# Mutating a Minibinder Against a VanZ-like Protein

A tyrosine stands among the leucines, isoleucines and valines of this site, offering a hydrogen bond on a largely oily helical surface. It belongs to our target, a VanZ-like domain-containing protein from Desulfobacterales. Every structure and outcome here is computed, and none is measured.

Target sequence: MARVFKYLLYYWLPVFIYCLLIFLQSSYPSPQTVPDIPHMDKFLHFVVYGILGILFFRAYSTLRIKNNVNLTIIISILSSGLYGISDELHQYFVPYREAELMDALANLLGSIGGVTVYFLSRRRC

Starting binder, with 69 residues and two helices: PPPSEEEEKEERLERAYIISQFHFLKQQIIILKAIFKADDDGDPELVVETVLKAKIHHAFFLPYLYADQ

Computed backbone of the complex, before any changes:
């Protein structure tokens, strides 16, 4: 029982807090002036959801899903991608924010990339 | 001719937005590094601490983004 609380505190709480950070960032109205840096928004979506995917992967790894690494990878990517879709839907209701399909795609690709890189990196030391 | 007040305001907003995006990206890189370090050192508490600190830093920059309105 105490081990379960430690896993919730150290592995799942970062997921919750990071989801909250994403929600807060998406809730804040954008400046009326559009920035001149092309593709920066897509890159930030990619990076943010890559990190979220990694956090999900770390958290799901505590559940001992019959040592099925493939399942752990898949559910981590899906959980992060589904959160990204819900976040885009939420942005539809935020003033001066637009929901974009390309943002949802960037979120999904980031989740795939982040989980993949993290998984492969764990084998090197 | 010197730029109008509207052009000067637009330039300030653009620069402030670019700076805020860079700071946000830097925060994400710090979090990513903390995740790998926590795994390497066997110190999972580091991830929670780092993500919490990032939330505090983000709240600090929110007023600057809003003030550009």
């Amino acid at each position: 029982m105490a081990r379960v609380f430690k896993y919730l505190l150290y592995y799942w709480l970062p997921v919750f807090i990071y989801c909250l950070l994403i929600f807060l960032q998406s809730s804040y109205p954008s400046p009326q002036t559009v920035p001149d840096i092309p593709h920066m928004d897509k890159f930030l979506h990619f990076v943010v959801y890559g990190i979220l995917g990694i956090l999900f992967f770390r958290a799901y790894s505590t559940l001992r899903i019959k040592n099925n690494v493939n399942l752990t990878i898949i559910i981590s990517i899906l959980s992060s991608g589904l959160y990204g879709i819900s976040d885009e839907l939420h942005q539809y209701f935020v003033p001066y924010r637009e929901a974009e399909l390309m943002d949802a795609l960037a979120n999904l690709l980031g989740s795939i990339g982040g989980v993949t890189v993290y998984f492969l990196s764990r084998r090197r030391c | 001719p010197p730029p109008s007040e509207e052009e000067e305001k637009e330039e300030r907003l653009e620069r402030a937005y670019i700076i805020s995006q860079f700071h946000f990206l830097k925060q994400q890189i710090i979090i990513l590094k903390a995740i790998f370090k926590a795994d390497d050192d066997g110190d999972p508490e580091l991830v929670v601490e780092t993500v919490l600190k990032a939330k505090i830093h983000h709240a600090f920059f929110l007023p600057y983004l809003y003030a550009d309105q």

## V47E

Q: What happens when V47E puts a charge on binder helix 2?

A: The variant ranks far lower, and the starting design remains the current lead. Val47 rests against target Pro14 and Arg58, whereas with glutamate the binder cannot be placed reliably. Burying a carboxylate probably costs more than the nearby arginine repays.

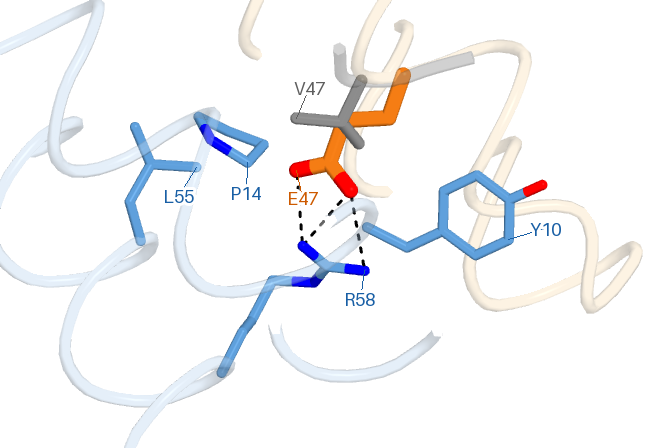
V47E, old side chain gray and new orange, with target Tyr10, Pro14, Leu55 and Arg58 in blue. Here and below, any dashes link polar atoms that lie close in one sampled model; only those that persist from model to model count as bonds in the text.

## K55A

Q: How does shortening a helix 2 lysine, K55A, fare?

A: It is expected to help and is carried forward. Lys55 grazes target Leu20 and Leu21, while alanine lightly meets Ile17, Leu21 and Leu24. Removing a charge from these oily surroundings may explain the gain. Elsewhere, binder Glu10 and Leu13 gain contacts with a target loop, while binder Leu25 and Ile35 lose some packing.

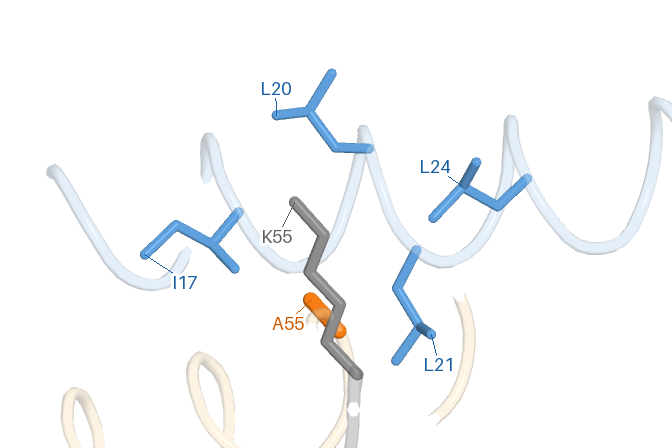
K55A with target Ile17, Leu20, Leu21 and Leu24.

## V51I

Q: Does an extra carbon on helix 2, V51I, matter?

A: The ranking hardly moves, so valine stays. Isoleucine keeps target Ile17 and Tyr18 and adds Pro14 and Leu55. Binder Tyr17 loses its hydrogen bond to target Asp41, possibly offsetting that packing.

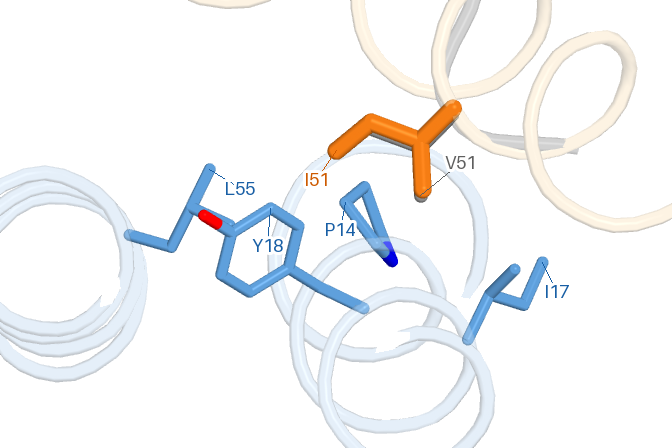
V51I with target Pro14, Ile17, Tyr18 and Leu55.

## P1Q

Q: What about P1Q, at the binder's amino terminus?

A: It outperforms the current lead in silico and replaces it. Neither proline nor glutamine holds a steady contact with the target, so the contacts leave this gain unexplained.

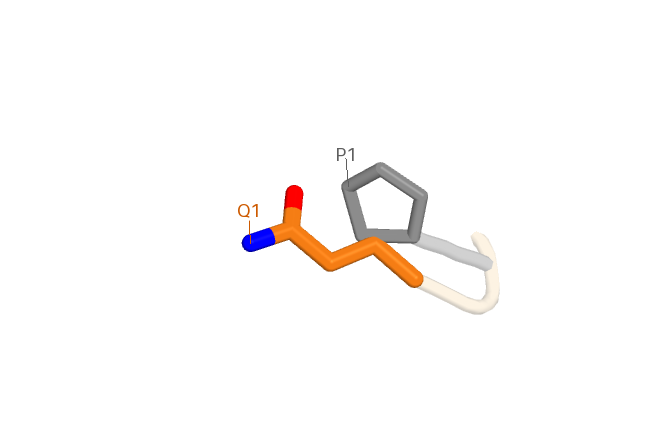
P1Q, with no target residue near enough to draw.

## L13A

Q: What comes of trimming a helix 1 leucine, L13A?

A: The mutation is computed to be unfavorable and is dropped. Leu13 lies across Pro29, Ser30 and Pro31 of the target loop, but alanine only brushes Pro31. The proline rings likely need a larger nonpolar partner.

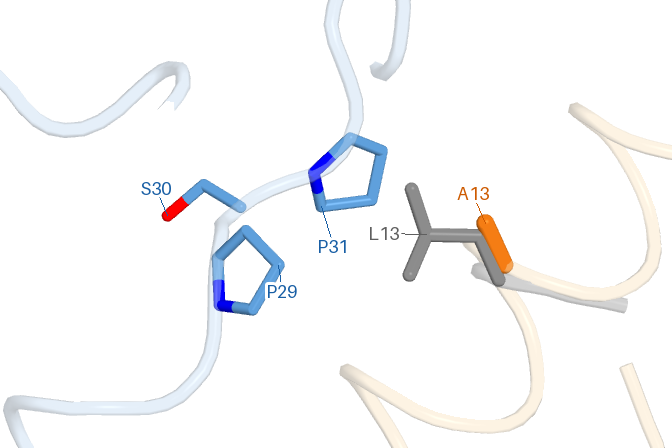
L13A with target Pro29, Ser30 and Pro31.

## E14K

Q: How does a charge reversal on helix 1, E14K, compare?

A: It ranks about level and is not kept. Both side chains lean on target Pro31, and lysine adds a hydrogen bond to Thr33. The sign of the charge seems unimportant here.

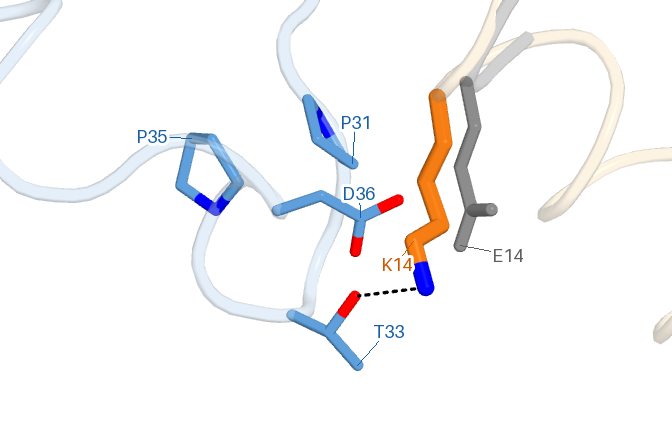
E14K with target Pro31, Thr33, Pro35 and Asp36.

## F22W

Q: What does a larger ring on helix 1, F22W, do?

A: It makes little difference, and Phe22 stays. Phenylalanine touches target Ile37 and Met40, while tryptophan retains only Met40, so the added bulk finds no new partner.

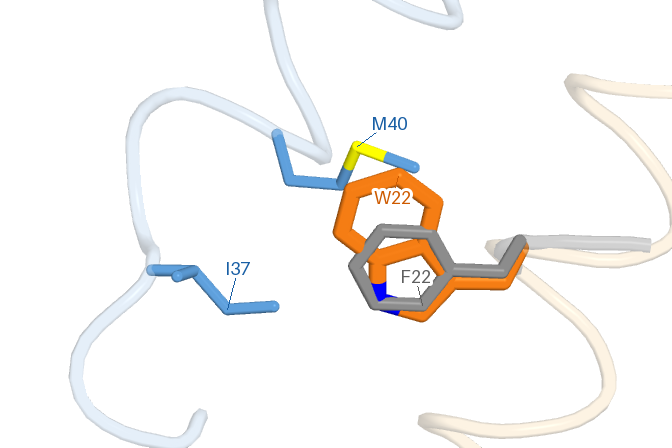
F22W with target Ile37 and Met40.

## F36M

Q: And if F36M trades a helix 1 ring for a flexible chain?

A: The result is a near tie, leaving the current lead in place. Both residues press against target Tyr118, suggesting that this contact does not require an aromatic partner.

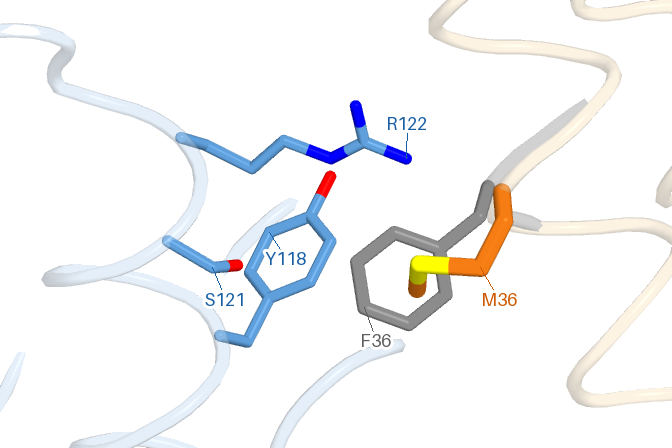
F36M with target Tyr118, Ser121 and Arg122.

## I18V

Q: Where does I18V, one carbon smaller on helix 1, land?

A: It lands alongside the current lead and is set aside. Isoleucine skims target Pro35, and valine sits more firmly against it. Either branched side chain appears adequate.

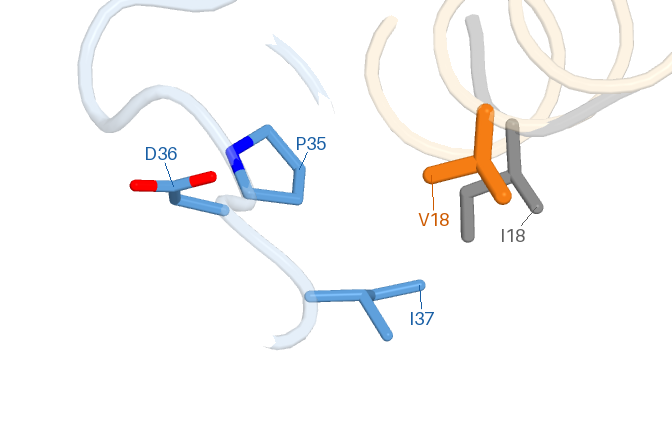
I18V with target Pro35, Asp36 and Ile37.

## F36Y

Q: What follows from adding a hydroxyl to helix 1 with F36Y?

A: It is computed to be neutral, so phenylalanine remains. Tyrosine keeps target Tyr118, reaches Arg122 and hydrogen-bonds to Ser121, while binder Ile35 regains target Tyr118. The new bond may merely replace one with water.

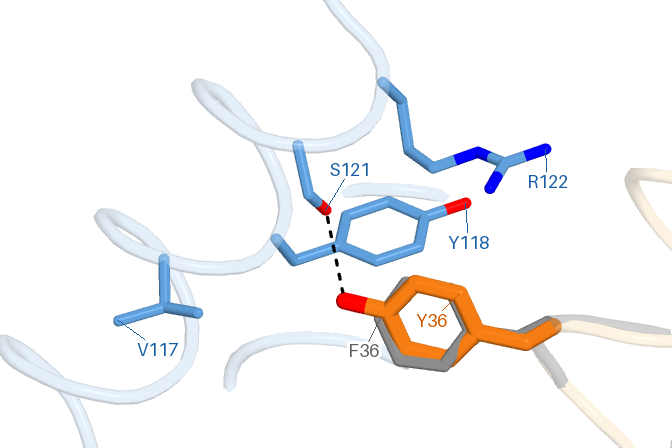
F36Y with target Val117, Tyr118, Ser121 and Arg122.

## E14Q

Q: Does neutralizing a helix 1 acid, E14Q, change the ranking?

A: Not appreciably, and glutamate stays. Glutamine retains target Pro31, adds Pro35 and hydrogen-bonds to the Thr33 backbone, while binder Ile18 picks up target Ile37. These extra loop contacts seem to count for little.

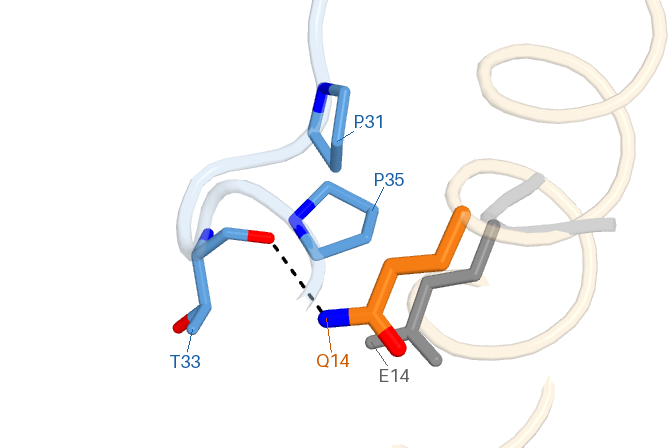
E14Q with target Pro31, Thr33 and Pro35.

## D40I

Q: How does D40I, swapping acid for hydrocarbon late in helix 1, perform?

A: It roughly matches the current lead and is not adopted. Neither residue engages the target consistently. Target Arg58 loses a salt bridge with binder Asp39 and gains packing from binder Val47, changes that may cancel.

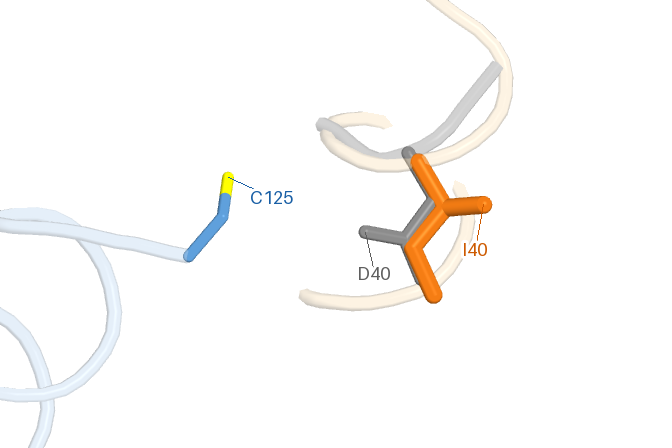
D40I with target Cys125.

## Q28E

Q: What if Q28E turns a helix 1 amide into an acid?

A: The ranking holds steady, and Gln28 stays. Both residues hydrogen-bond to target Tyr18, the tyrosine we began with, and pack against it and Val48. Glutamate exchanges target Val47 for Ile51. The preserved bond may be why the charge is tolerated.

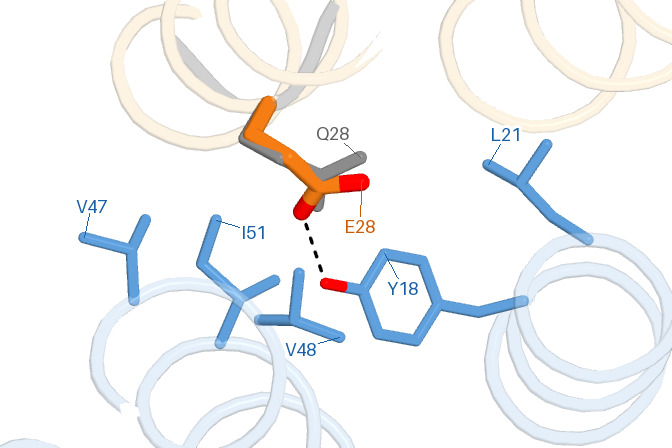
Q28E with target Tyr18, Leu21, Val47, Val48 and Ile51.

## L25M

Q: How does an unbranched chain on helix 1, L25M, rank?

A: About the same, so leucine is retained. Both cover target Met40, Phe43 and Leu44, and methionine also reaches Val47. This greasy patch apparently accepts either shape.

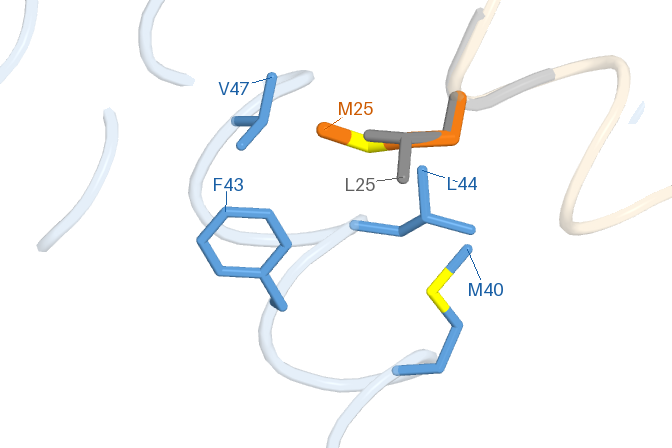
L25M with target Met40, Phe43, Leu44 and Val47.

## E14M

Q: What happens when E14M makes that helix 1 glutamate nonpolar?

A: The variant draws level and is not carried forward. Methionine adds target Pro35 to the existing Pro31 contact, and binder Gln21 gains a hydrogen bond to target Gln25. Every residue tried here touches Pro31, so a long side chain may suffice.

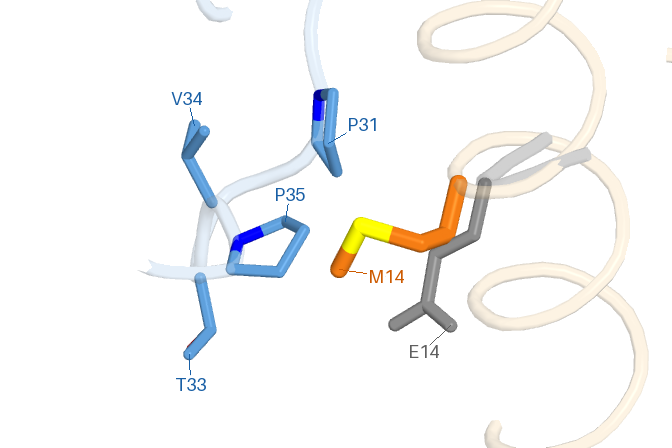
E14M with target Pro31, Thr33, Val34 and Pro35.

## P63K

Q: What is the effect of replacing a helix 2 proline, P63K?

A: The variant is superior by the score and becomes the current lead. Proline packs against target Tyr28, which lysine only grazes, but binder Ile18, Ile35 and Val47 gain contacts with target Ile37, Tyr118 and Arg58, respectively. Proline disrupts helical hydrogen bonding, so its removal may help the binder seat itself.

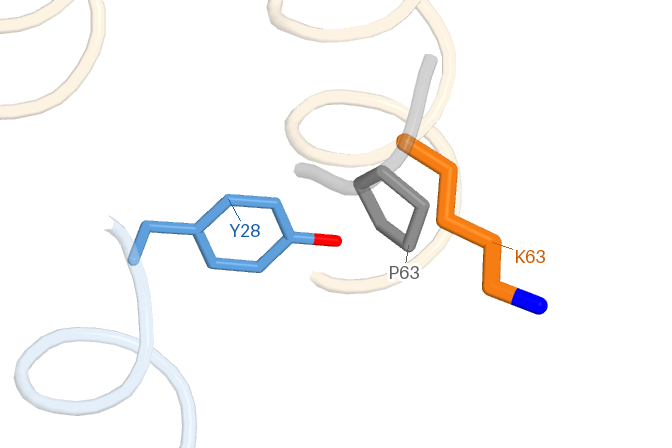
P63K with target Tyr28.

## Y66F

Q: Does removing a hydroxyl from helix 2, Y66F, matter?

A: The ranking is essentially unchanged, and tyrosine stays. Both rings lie against target Tyr28 and Pro29, so the hydroxyl looks dispensable.

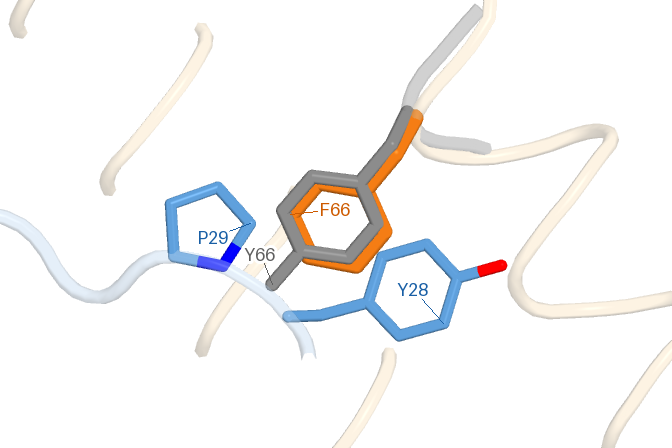
Y66F with target Tyr28 and Pro29.

## P1Q, K55A and P63K together

The best design carries these three mutations and ranks far higher than the start, with a confidently predicted interface.

Final sequence: QPPSEEEEKEERLERAYIISQFHFLKQQIIILKAIFKADDDGDPELVVETVLKAAIHHAFFLKYLYADQ

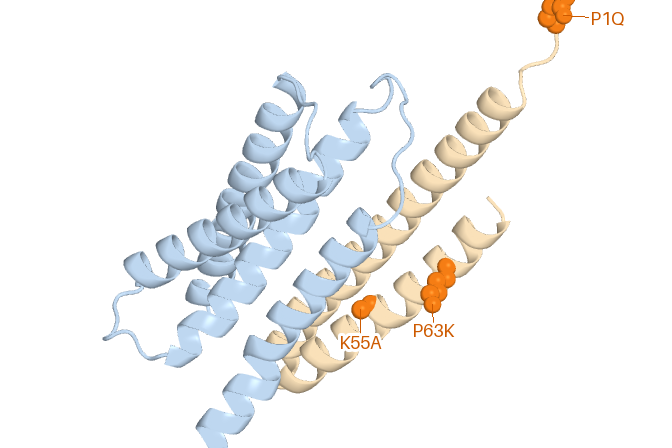
The final complex, target pale blue and binder pale orange, with the P1Q, K55A and P63K side chains as orange spheres.

What does this target want from a binder? The predictions favor a mostly nonpolar face spanning both helices. On helix 1, Phe24, Leu25, Ile31, Leu32 and Ile35 cover the target's helices, while Leu13 and Tyr17 meet its proline-rich loop. On helix 2, Val47, Val48, Val51 and Ala55 follow the target from Tyr10 to Leu21, and Leu62 and Tyr66 meet target Tyr28. Modelled hydrogen bonds join binder Gln28 to target Tyr18, binder Ser20 and His58 to target Gln25, and binder Gln21 to target Asp41.

In the binder, the predictions favor leucine's reach at 13, a nonpolar residue at 47, alanine over lysine at 55, lysine over proline at 63 and, for unclear reasons, glutamine at 1. They disfavor glutamate at 47 most strongly, and also alanine at 13. Positions 14 and 36 tolerate varied side chains, but extra contacts there bring no predicted gain in binding.